The target is an ester cyclase from an unclassified member of the Sorangiineae.

Target sequence: MTTQAFTVENFAQFWAKPDASLVAHAVTEDVVGHWPGTEEPARGVVAYAARIAQVLALVPDLSLEVLEHAIHHDLLFIRWMARGTGAKGPFTLNGIDRIRLRDGRVAENVIVFDTLRFREVVGAPVPYAGQLRPEPPQATLATSSV

Starting antibody Fv, each chain numbered sequentially from its first residue: VH: DVQLQESGPGLVKPSQSLSLTCSVTGYSDDSGYISNWIRQFPGNKLEWMGYIFWDDNTYYNPSLKNRVSITRDTSKNQFFLKLNSVTAEDTARYYCTRRDRGISYWGQGTLVTVSA VL: DIVMTQSQKFMSTSVGDRVSITCKASQNIELYLAWYQQKPGQSPKLLIYSASRRYTGVPDRFTGSGSGTDFTLTINNMKSEDLADYFCQQLLLPPLTFGAGTKLELK

Modelled complex:
């Protein structure tokens, strides 16, 4: 068990310098992550951490900045701005995480952002929970312009 | 340059506790790192013992059956290992490490022998 | 626990050879894999982190490749100072387990 309840500051600190190996102690064993544009949620610590690792493999310099938040009972709503480098160069993307806490740890996270924009700026679809590995961005114009 | 140095007794009697200190120099970040204890047995097998986060949250290897605790003192940039109820099977070289975004910095290791 | 398997305990090689050491994870660890070199009497030294990123000062003859469950450390143009034990470690989920190691030896 963690000794501290998960907070928006913990979210901000994690996403300023993200590392999927830090996820395991912030979430419940049965955590569920709902990522937009995917059919199945990531269920359990392994799948949840792997989904975050997959996104970071697509956008290695990804960071999220918290713009505003709200707290309602065991729910934490966080609006954020993502920054990173994708197929067409540097990008920003807005989104929201709705986190449900249990015993001070993340038990469920519903993630919302524009998946069409994600695909456009990253050059690949949002990773999903199955065995599919995200392909590296394959935009010919981005690779040939280097 | 980041440097880690283990210190503590090299000989411990069975049933007592093993206590080690890791002193870290050349590292200035106050968040986003993980501090680990790892041991290497005779025959070269490496075993991760546990880690402590910069915010004092810990995780331990279940194989140690709750005998291990890891703590830290941020004012001295140190972290500590305590292993209770030791037996001869705990004889190993003990390493401390610090990891930051995939990069692991290792101490030189200290041999601890558990013997009557 | 994620089991890390290095199927070859020993490998015989010669100076100048290309050597490939494998490491297999029992479940998907994405890119959260490190390779270490250990010479007698020394601590493990980081060679590769994040599966393929070479640590500072590591010669470019060392390359890491793979993702998910299958990983390879390749040494091009083997040198005598590369005779050592090589370990992989997964870094995604605790316990942060190591492979059993691969020792490179001269033929």
């Amino acid at each position: 068990m963690t000794t501290q309840a998960f907070t928006v500051e913990n979210f901000a600190q994690f996403w300023a310098k993200p590392d999927a190996s830090l996820v395991a102690h912030a979430v419940t064993e049965d955590v569920v992550g709902h990522w937009p544009g995917t059919e199945e949620p990531a269920r359990g610590v392994v799948a949840y951490a792997a989904r975050i690792a997959q996104v970071l493999a697509l956008v290695p310099d990804l960071s999220l900045e918290v713009l505003e938040h709200a707290i309602h009972h065991d729910l934490l709503f966080i609006r954020w701005m993502a920054r990173g480098t994708g197929a067409k160069g540097p990008f920003t993307l807005n989104g929201i995480d709705r986190i449900r806490l249990r015993d001070g740890r993340v038990a469920e996270n519903v993630i919302v952002f524009d998946t069409l924009r994600f695909r456009e700026v990253v050059g690949a679809p949002v990773p999903y929970a199955g065995q599919l590995r995200p392909e590296p961005p394959q935009a010919t114009l981005a690779t040939s312009s280097v | 340059d980041v440097q880690l140095q283990e210190s503590g007794p090299g000989l411990v009697k069975p049933s007592q506790s093993l206590s080690l200190t890791c002193s870290v120099t050349g590292y200035s970040d106050d968040s986003g790192y993980i501090s680990n204890w790892i041991r290497q047995f005779p025959g070269n097998k490496l075993e991760w013992m546990g880690y402590i986060f910069w915010d004092d949250n810990t995780y331990y290897n279940p194989s140690l059956k709750n005998r291990v605790s890891i703590t830290r003192d941020t004012s001295k940039n140190q972290f500590f290992l305590k292993l209770n109820s030791v037996t001869a099977e705990d004889t190993a070289r003990y390493y401390c490490t610090r990891r930051d975004r995939g990069i692991s910095y290792w101490g030189q290791g200290t041999l601890v022998t558990v013997s009557a | 626990d994620i089991v890390m398997t290095q199927s070859q305990k020993f490998m015989s090689t010669s100076v100048g050879d290309r050597v490939s050491i494998t490491c297999k994870a029992s479940q998907n660890i994405e890119l959260y894999l490190a390779w270490y070199q250990q010479k007698p009497g020394q601590s493990p030294k980081l060679l590769i982190y994040s599966a393929s990123r070479r640590y500072t000062g590591v010669p470019d003859r060392f390359t890491g490749s793979g993702s998910g469950t299958d990983f390879t450390l390749t040494i091009n143009n083997m040198k005598s100072e590369d005779l050592a034990d090589y370990f992989c470690q997964q870094l995604l989920l605790p316990p942060l387990t190591f492979g059993a190691g691969t020792k490179l030896e001269l033929k």

Every structure and every outcome here is computed; none has been measured in an assay.

## Round 1: heavy-chain Arg101 and light-chain Leu92

Were the binder to carry heavy-chain Arg101Lys/light-chain Leu92Gly, how would it fare against the target relative to the current lead, here the starting design? It is predicted to fare far worse, so the lead stays unchanged. Heavy-chain Arg101, in CDR-H3, lies against target Lys17; light-chain Leu92, in CDR-L3, rests on target Ala20. The variant has no reliable modelled pose, so its new contacts can't be read. Lysine keeps the positive charge, while glycine removes an apolar side chain from an apolar spot. That loss may hurt, but the pair can't be separated.

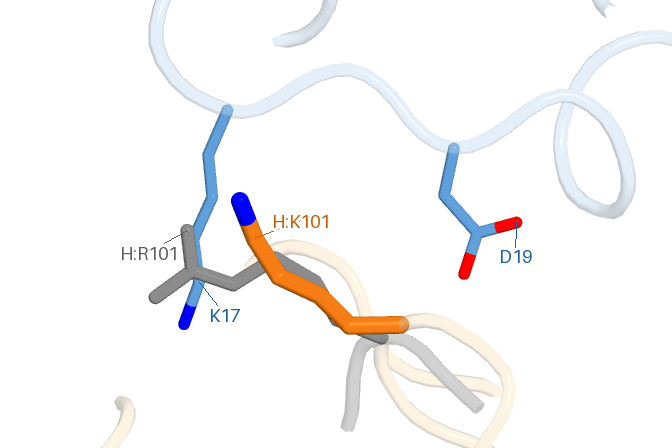
Close-up of heavy-chain Arg101Lys near target Lys17 and Asp19, with the old side chain gray, the new one orange and the target's residues blue. Each close-up shows one of several predicted models, with close polar atoms joined by dashes; a bond that most other predictions lack is treated as absent in the text.

## Round 2: heavy-chain Arg99 and Arg101

Consider heavy-chain Arg99Glu/Arg101His. Does it raise, lower, or preserve predicted binding to the target? It is expected to lower it, and neither change is kept. In the current lead, Arg99 in CDR-H3 forms a salt bridge with target Asp19 and a hydrogen bond to target Ser21, while Arg101 packs against target Lys17. The model finds no dependable pose for the variant. A likely reason is charge: glutamate would put a negative group where arginine met a negative aspartate. How much Arg101His adds is unknown.

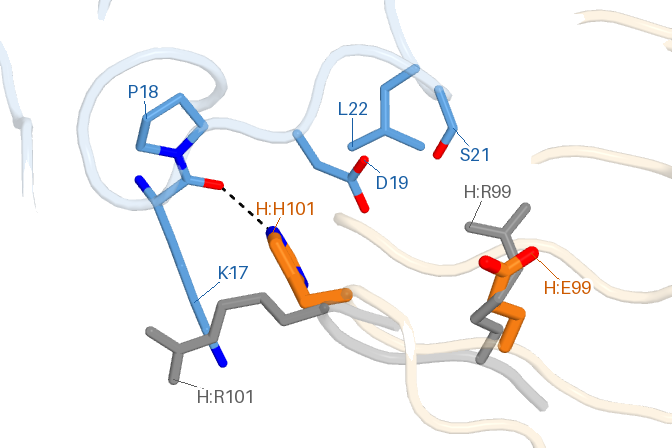
Close-up of heavy-chain Arg99Glu/Arg101His with target Lys17, Pro18, Asp19, Ser21 and Leu22.

## Round 3: heavy-chain Asp100 and light-chain Pro94

Does predicted binding survive heavy-chain Asp100Lys/light-chain Pro94Val intact? No, it is modelled as far weaker, and the current lead stands. Heavy-chain Asp100, in CDR-H3, makes a salt bridge with target Lys17. Light-chain Pro94, in CDR-L3, only grazes target Ala24. Again no trustworthy pose emerges for the variant. Lysine facing lysine probably swaps attraction for repulsion, although the proline change was made at the same time and can't be cleared.

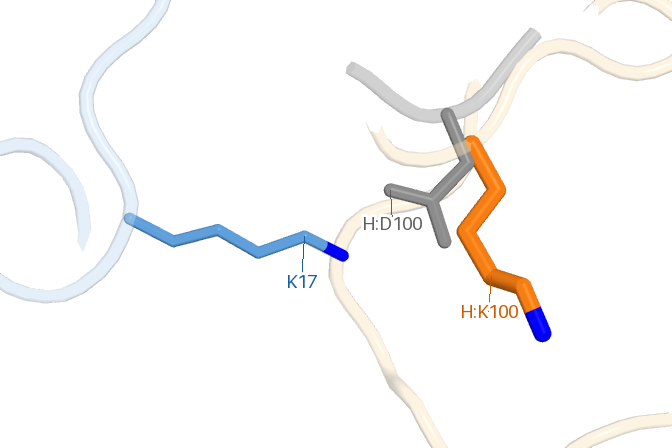
Close-up of heavy-chain Asp100Lys near target Lys17, with the variant laid onto the earlier design's pose.

## Round 4: heavy-chain Phe53 and Asp55

Were the binder to carry heavy-chain Phe53Tyr/Asp55Gly, how would it fare against the target relative to the current lead? It is predicted to fare far better, and both changes are carried forward. The two positions sit in CDR-H2. Tyr53 keeps the packing of Phe53 on target Leu22 and His25. Asp55 had slight contact with target Gln4 and His25; Gly55 has slight contact with target Gln13. The whole pose shifts: heavy-chain Tyr51 now hydrogen-bonds to the backbone of target Ser21, while heavy-chain Asp29 loses its salt bridge with target Lys17. These exchanges don't account for so large a gain.

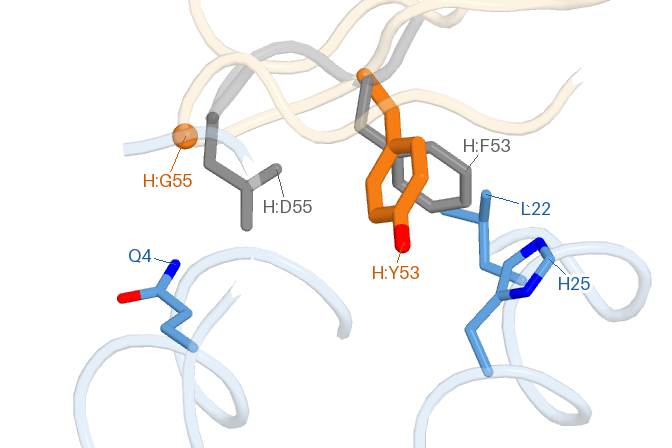
Close-up of heavy-chain Phe53Tyr/Asp55Gly with target Gln4, Leu22 and His25, the old binder laid onto the new pose.

## Round 5: heavy-chain Tyr51 and Arg99

Consider heavy-chain Tyr51Ser/Arg99His. Does it raise, lower, or preserve predicted binding to the target? It is expected to lower it greatly, so the round 4 design remains the current lead. There, Tyr51 in CDR-H2 packs on target Leu22 and His25 and hydrogen-bonds to His25 and to the backbone of Ser21. Arg99 holds target Asp19 and Ser21. The variant's pose is too uncertain to read. Serine is probably too small to replace tyrosine's packing, but the loss of Arg99 may matter as much.

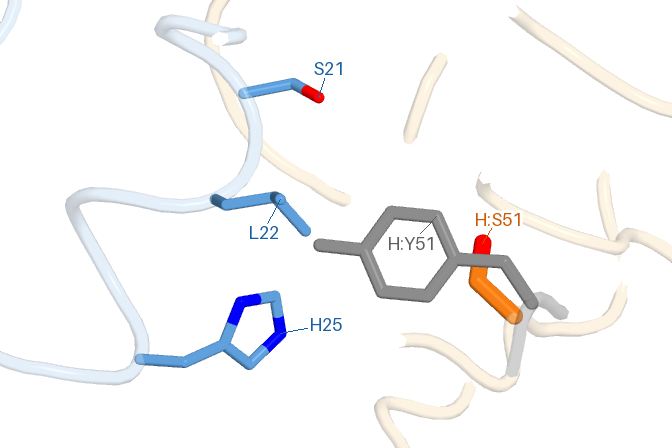
Close-up of heavy-chain Tyr51Ser with target Ser21, Leu22 and His25.

## Round 6: heavy-chain Gly55 and light-chain Leu31

Does predicted binding survive heavy-chain Gly55Thr/light-chain Leu31Gly intact? No, it is modelled as far weaker, and neither change is kept. Heavy-chain Thr55 still only brushes target Gln13, as Gly55 did. Light-chain Leu31, in CDR-L1, has faint contact with target Ala57, and Gly31 has none. The pose shifts, restoring the salt bridge between heavy-chain Asp29 and target Lys17 but losing the hydrogen bond between heavy-chain Tyr51 and target His25. The contacts don't explain the size of the drop.

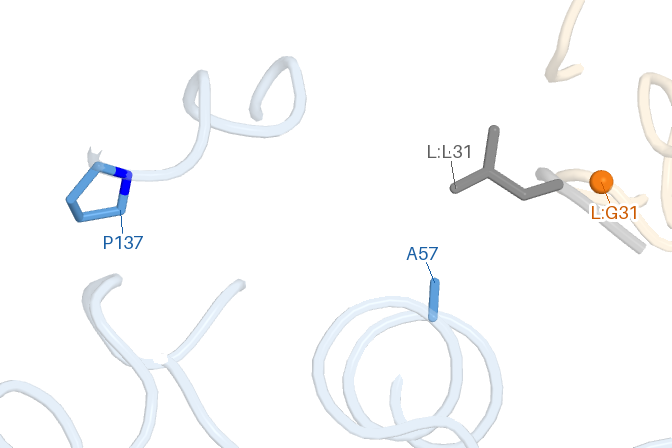
Close-up of light-chain Leu31Gly with target Ala57 and Pro137.

## Round 7: heavy-chain Trp54 and Tyr59

Were the binder to carry heavy-chain Trp54Thr/Tyr59Asp, how would it fare against the target relative to the current lead? It is predicted to perform about the same, and the lead is kept as it was. Trp54, in CDR-H2, covers target Asn10, Gln13, Phe14 and Leu22; Thr54 reaches only Gln13. Tyr59, also in CDR-H2, packs on target His25, which Asp59 doesn't touch. Meanwhile heavy-chain Arg101 gains hydrogen bonds to the backbone of target Pro60 and Leu62. Those new contacts may offset the lost packing.

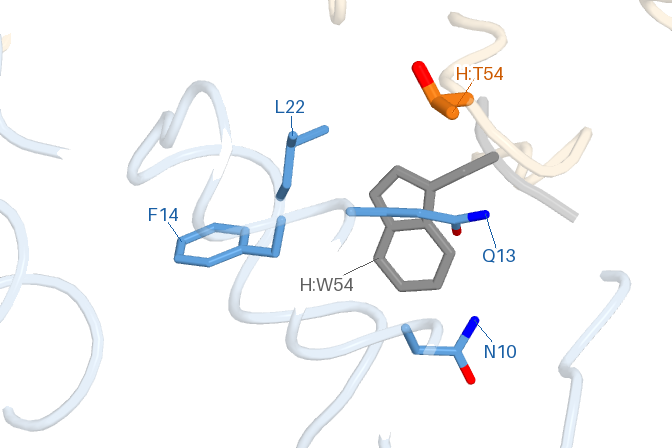
Close-up of heavy-chain Trp54Thr with target Asn10, Gln13, Phe14 and Leu22.

## Round 8: light-chain Glu30 and Tyr32

Consider light-chain Glu30Ile/Tyr32Thr. Does it raise, lower, or preserve predicted binding to the target? It is expected to raise it greatly, and both changes join the current lead. The positions sit in CDR-L1. Glu30 packs on target Ala50 and hydrogen-bonds to Gln54; Ile30 packs on both. Tyr32 packs on target Ala20 and Ala53, whereas Thr32 just touches Ala53. An uncharged, apolar isoleucine probably suits this alanine-lined surface better than glutamate, though the share owed to Tyr32Thr is unknown.

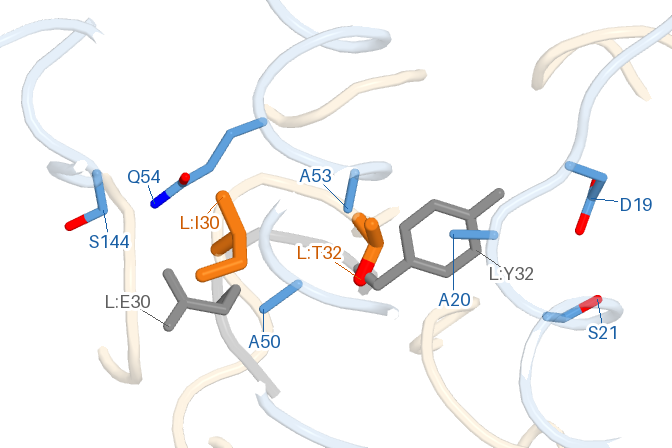
Close-up of light-chain Glu30Ile/Tyr32Thr with target Asp19, Ala20, Ser21, Ala50, Ala53, Gln54 and Ser144.

## Round 9: heavy-chain Tyr53 and Asp100

Does predicted binding survive heavy-chain Tyr53Asn/Asp100Gln intact? Yes, it is modelled as roughly unchanged, and the current lead stays. Asn53 has only light contact with target Leu22 and His25, where Tyr53 packs on both. Gln100 still packs on target Lys17 but, being neutral, gives up the salt bridge. Elsewhere, heavy-chain Asn57 begins packing on target His25, and heavy-chain Arg101 hydrogen-bonds to the backbone of target Pro60 and Leu62. These gains may balance the losses.

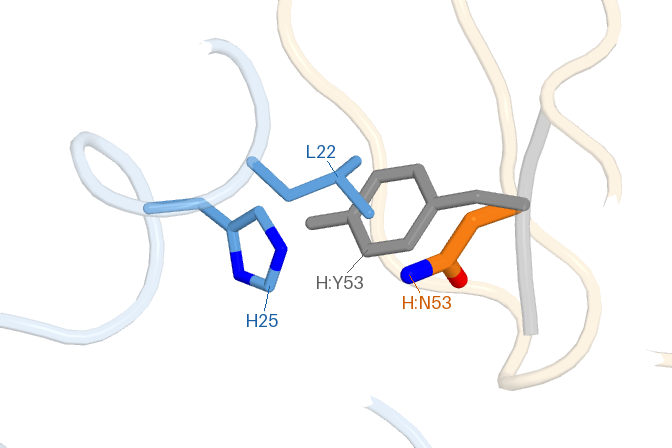
Close-up of heavy-chain Tyr53Asn with target Leu22 and His25.

## Round 10: heavy-chain Tyr59 and light-chain Leu92

Were the binder to carry heavy-chain Tyr59Leu/light-chain Leu92Trp, how would it fare against the target relative to the current lead? It is predicted to fare far worse, and neither change is adopted. Heavy-chain Leu59 still packs on target His25. Light-chain Trp92 touches more than Leu92 did: target Ala20, Val46 and Ala50 as well as Ala49. Yet light-chain Ile30 loses its packing on target Gln54, and light-chain Pro94 loses Ser21. Tryptophan's bulk may disturb these neighbors, but the paired change leaves that open.

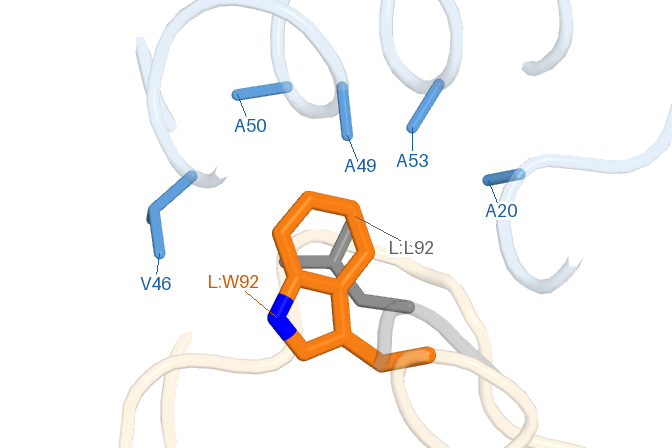
Close-up of light-chain Leu92Trp with target Ala20, Val46, Ala49, Ala50 and Ala53.

## Round 11: heavy-chain Trp54 and light-chain Tyr55

Consider heavy-chain Trp54Gly/light-chain Tyr55Phe. Does it raise, lower, or preserve predicted binding to the target? It is expected to preserve it, more or less, and the current lead is unchanged. Trp54 packs on target Asn10, Gln13 and Phe14; Gly54 barely meets Gln13. Light-chain residue 55, in CDR-L2, has no lasting target contact either way. Heavy-chain Tyr53 turns from target His25 to Gln13, packing there and hydrogen-bonding to its backbone, which may make up for the missing tryptophan.

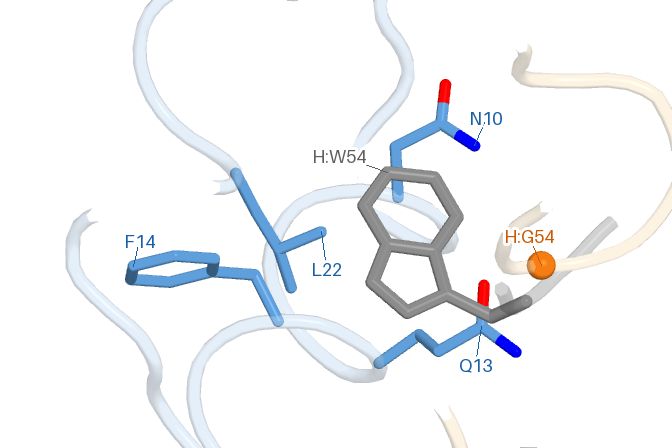
Close-up of heavy-chain Trp54Gly with target Asn10, Gln13, Phe14 and Leu22.

## Round 12: heavy-chain Tyr33 and Tyr53

Does predicted binding survive heavy-chain Tyr33Glu/Tyr53Phe intact? Yes, it is modelled as about equal, and the current lead remains. Tyr33, in CDR-H1, has slight contact with target Lys17, and Glu33 has no steady contact. Phe53 packs on target Leu22 and His25 just as Tyr53 does. Both are aromatic, which probably explains why that packing persists without the hydroxyl.

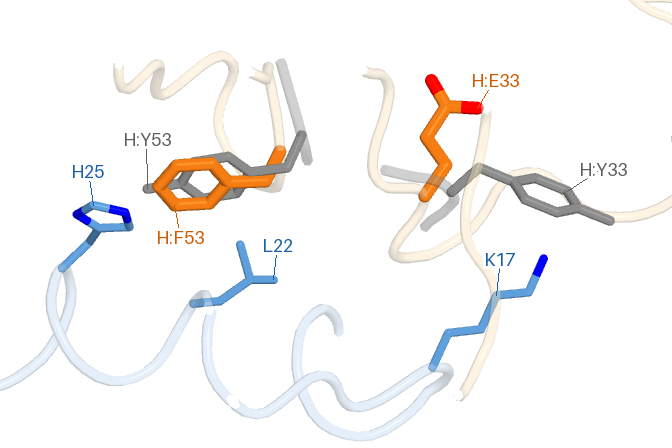
Close-up of heavy-chain Tyr33Glu/Tyr53Phe with target Lys17, Leu22 and His25.

## Round 13: heavy-chain Tyr59 and light-chain Gln27

Were the binder to carry heavy-chain Tyr59Asn/light-chain Gln27Leu, how would it fare against the target relative to the current lead? It is predicted to come out about level, so nothing is carried forward. Heavy-chain Asn59 only skims target His25, where Tyr59 packs. Light-chain Leu27, in CDR-L1, packs on target Val46, which Gln27 scarcely meets; an apolar pairing is a sensible fit. Heavy-chain Tyr51 and Tyr53 both let go of target His25, while heavy-chain Asn57 and the backbone of Thr58 take hold of it.

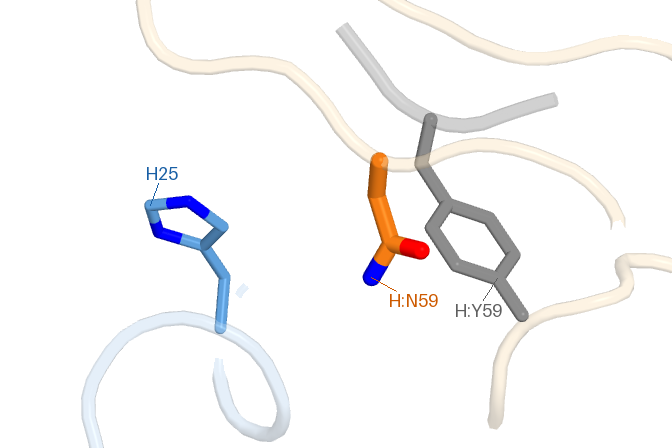
Close-up of heavy-chain Tyr59Asn with target His25.

## Round 14: heavy-chain Tyr33 and Trp54

Consider heavy-chain Tyr33Leu/Trp54Phe. Does it raise, lower, or preserve predicted binding to the target? It is expected to preserve it, near enough, and the current lead holds. Leu33 packs on target Lys17, which Tyr33 only grazes. Phe54, still aromatic, covers target Asn10, Gln13 and Phe14 as Trp54 does, and adds Leu22. Against that, heavy-chain Asp100 no longer packs on target Lys17, and light-chain Pro94 leaves Ser21.

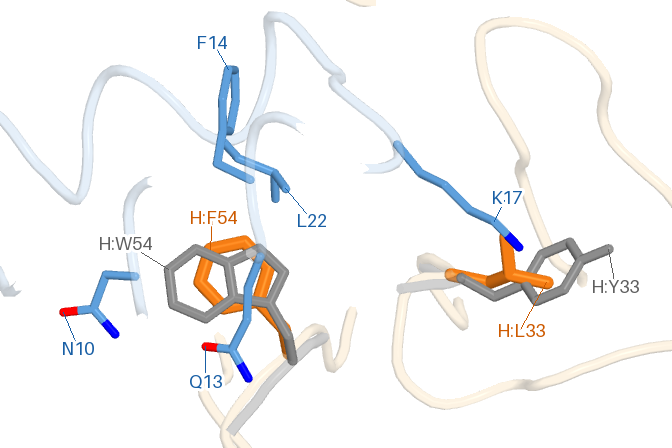
Close-up of heavy-chain Tyr33Leu/Trp54Phe with target Asn10, Gln13, Phe14, Lys17 and Leu22.

## Round 15: light-chain Leu31 and Leu93

Does predicted binding survive light-chain Leu31Thr/Leu93Val intact? Yes, and it is modelled as better, so both changes enter the current lead. Thr31 has less contact with target Ala57 than Leu31. Val93, in CDR-L3, packs on target Val46, where Leu93 made only faint contact. On the heavy chain, Tyr53 gains a hydrogen bond to target His25 and Asn57 packs there, while Tyr51 moves from His25 to Ser21. Closer apolar packing at Val93 may help, but no variant isolates it.

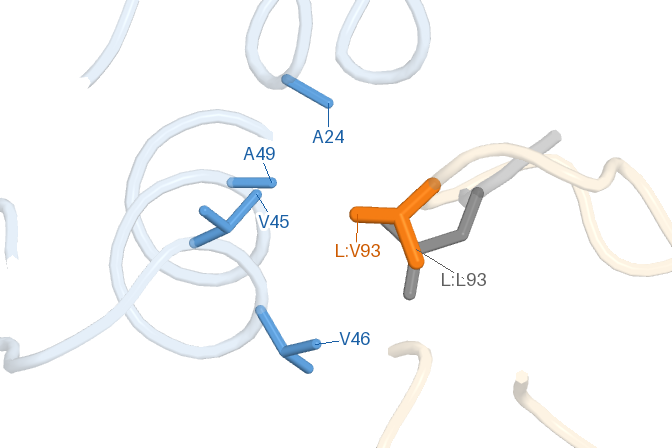
Close-up of light-chain Leu93Val with target Ala24, Val45, Val46 and Ala49.

## Round 16: heavy-chain Asn57 and Thr58

Were the binder to carry heavy-chain Asn57Arg/Thr58Ile, how would it fare against the target relative to the current lead? It is predicted to do about as well, and the lead is left alone. In CDR-H2, Asn57 packs on target His25, while Arg57 hydrogen-bonds to target Asn10 instead. The backbone of Thr58 hydrogen-bonds to His25; Ile58 merely touches it. Tyr53 also loses its hydrogen bond to His25. The new bond to Asn10 may compensate in part.

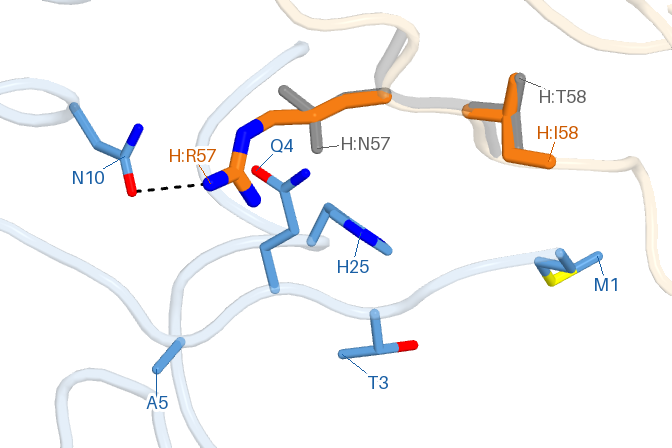
Close-up of heavy-chain Asn57Arg/Thr58Ile with target Met1, Thr3, Gln4, Ala5, Asn10 and His25.

## Round 17: heavy-chain Tyr53 and Trp54

Consider heavy-chain Tyr53Gln/Trp54Tyr. Does it raise, lower, or preserve predicted binding to the target? It is expected to preserve it approximately, and neither change is kept. Gln53 still packs on target Leu22 but lacks the hydrogen bond to His25. Tyr54 keeps Gln13 and gives up Asn10 and Phe14. On the light chain, Leu92 gains a backbone-to-backbone hydrogen bond with target Ser21, and Pro94 packs on that same serine, which may cover the loss.

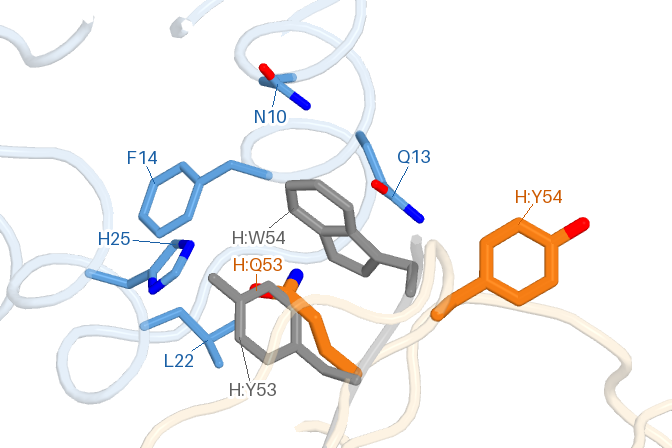
Close-up of heavy-chain Tyr53Gln/Trp54Tyr with target Asn10, Gln13, Phe14, Leu22 and His25.

## What this target wants from a binder

The best design overall is the one from round 15, predicted to be far better than the start. It carries heavy-chain Phe53Tyr/Asp55Gly and light-chain Glu30Ile/Leu31Thr/Tyr32Thr/Leu93Val.

Final design: VH: DVQLQESGPGLVKPSQSLSLTCSVTGYSDDSGYISNWIRQFPGNKLEWMGYIYWGDNTYYNPSLKNRVSITRDTSKNQFFLKLNSVTAEDTARYYCTRRDRGISYWGQGTLVTVSA VL: DIVMTQSQKFMSTSVGDRVSITCKASQNIITTLAWYQQKPGQSPKLLIYSASRRYTGVPDRFTGSGSGTDFTLTINNMKSEDLADYFCQQLLVPPLTFGAGTKLELK

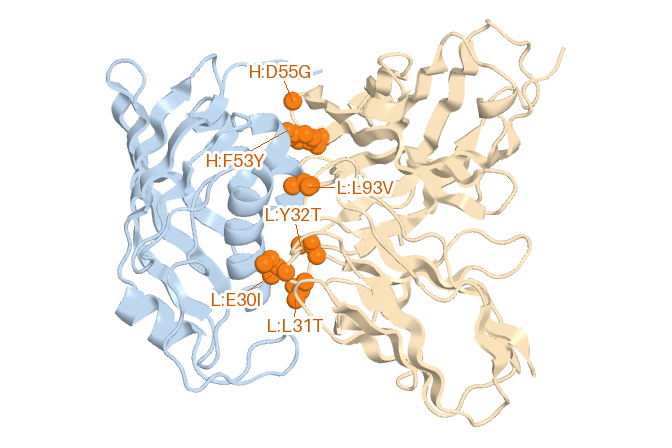
The whole final complex, with the target pale blue, the binder pale orange and the side chains that differ from the start shown as orange spheres.

The predictions favor matching charges in CDR-H3. Heavy-chain Arg99 pairs with target Asp19, and both of its replacements, glutamate and histidine, appear in weaker pairs. Heavy-chain Asp100 pairs with target Lys17; lysine there belongs to a much weaker pair, while neutral glutamine is tolerated. Arg101 reaches target Lys17 and the Pro60 to Leu62 loop, and is best kept, though its own weight is untested.

On the light chain, the target's Ala- and Val-rich helices favor modest apolar side chains: Ile30, Leu92 and Val93. At position 92, glycine and tryptophan both occur in much weaker pairs, so avoid both extremes of size, with the caveat that each had a partner. Thr31 and Thr32 come with favorable pairs, but their own effects are unknown.

In CDR-H2, keep Tyr51, which meets target Ser21 and Leu22, and keep Gly55, since threonine there shares in a large predicted loss. Positions 53 and 54 are forgiving: aromatic residues cover target Leu22, His25, Gln13 and Phe14, yet smaller or polar replacements come out about even. Position 59 tolerates aspartate and asparagine in the pairs tried. Changes at 33, 57 and 58 also leave the prediction roughly level, so these are places to vary for other reasons.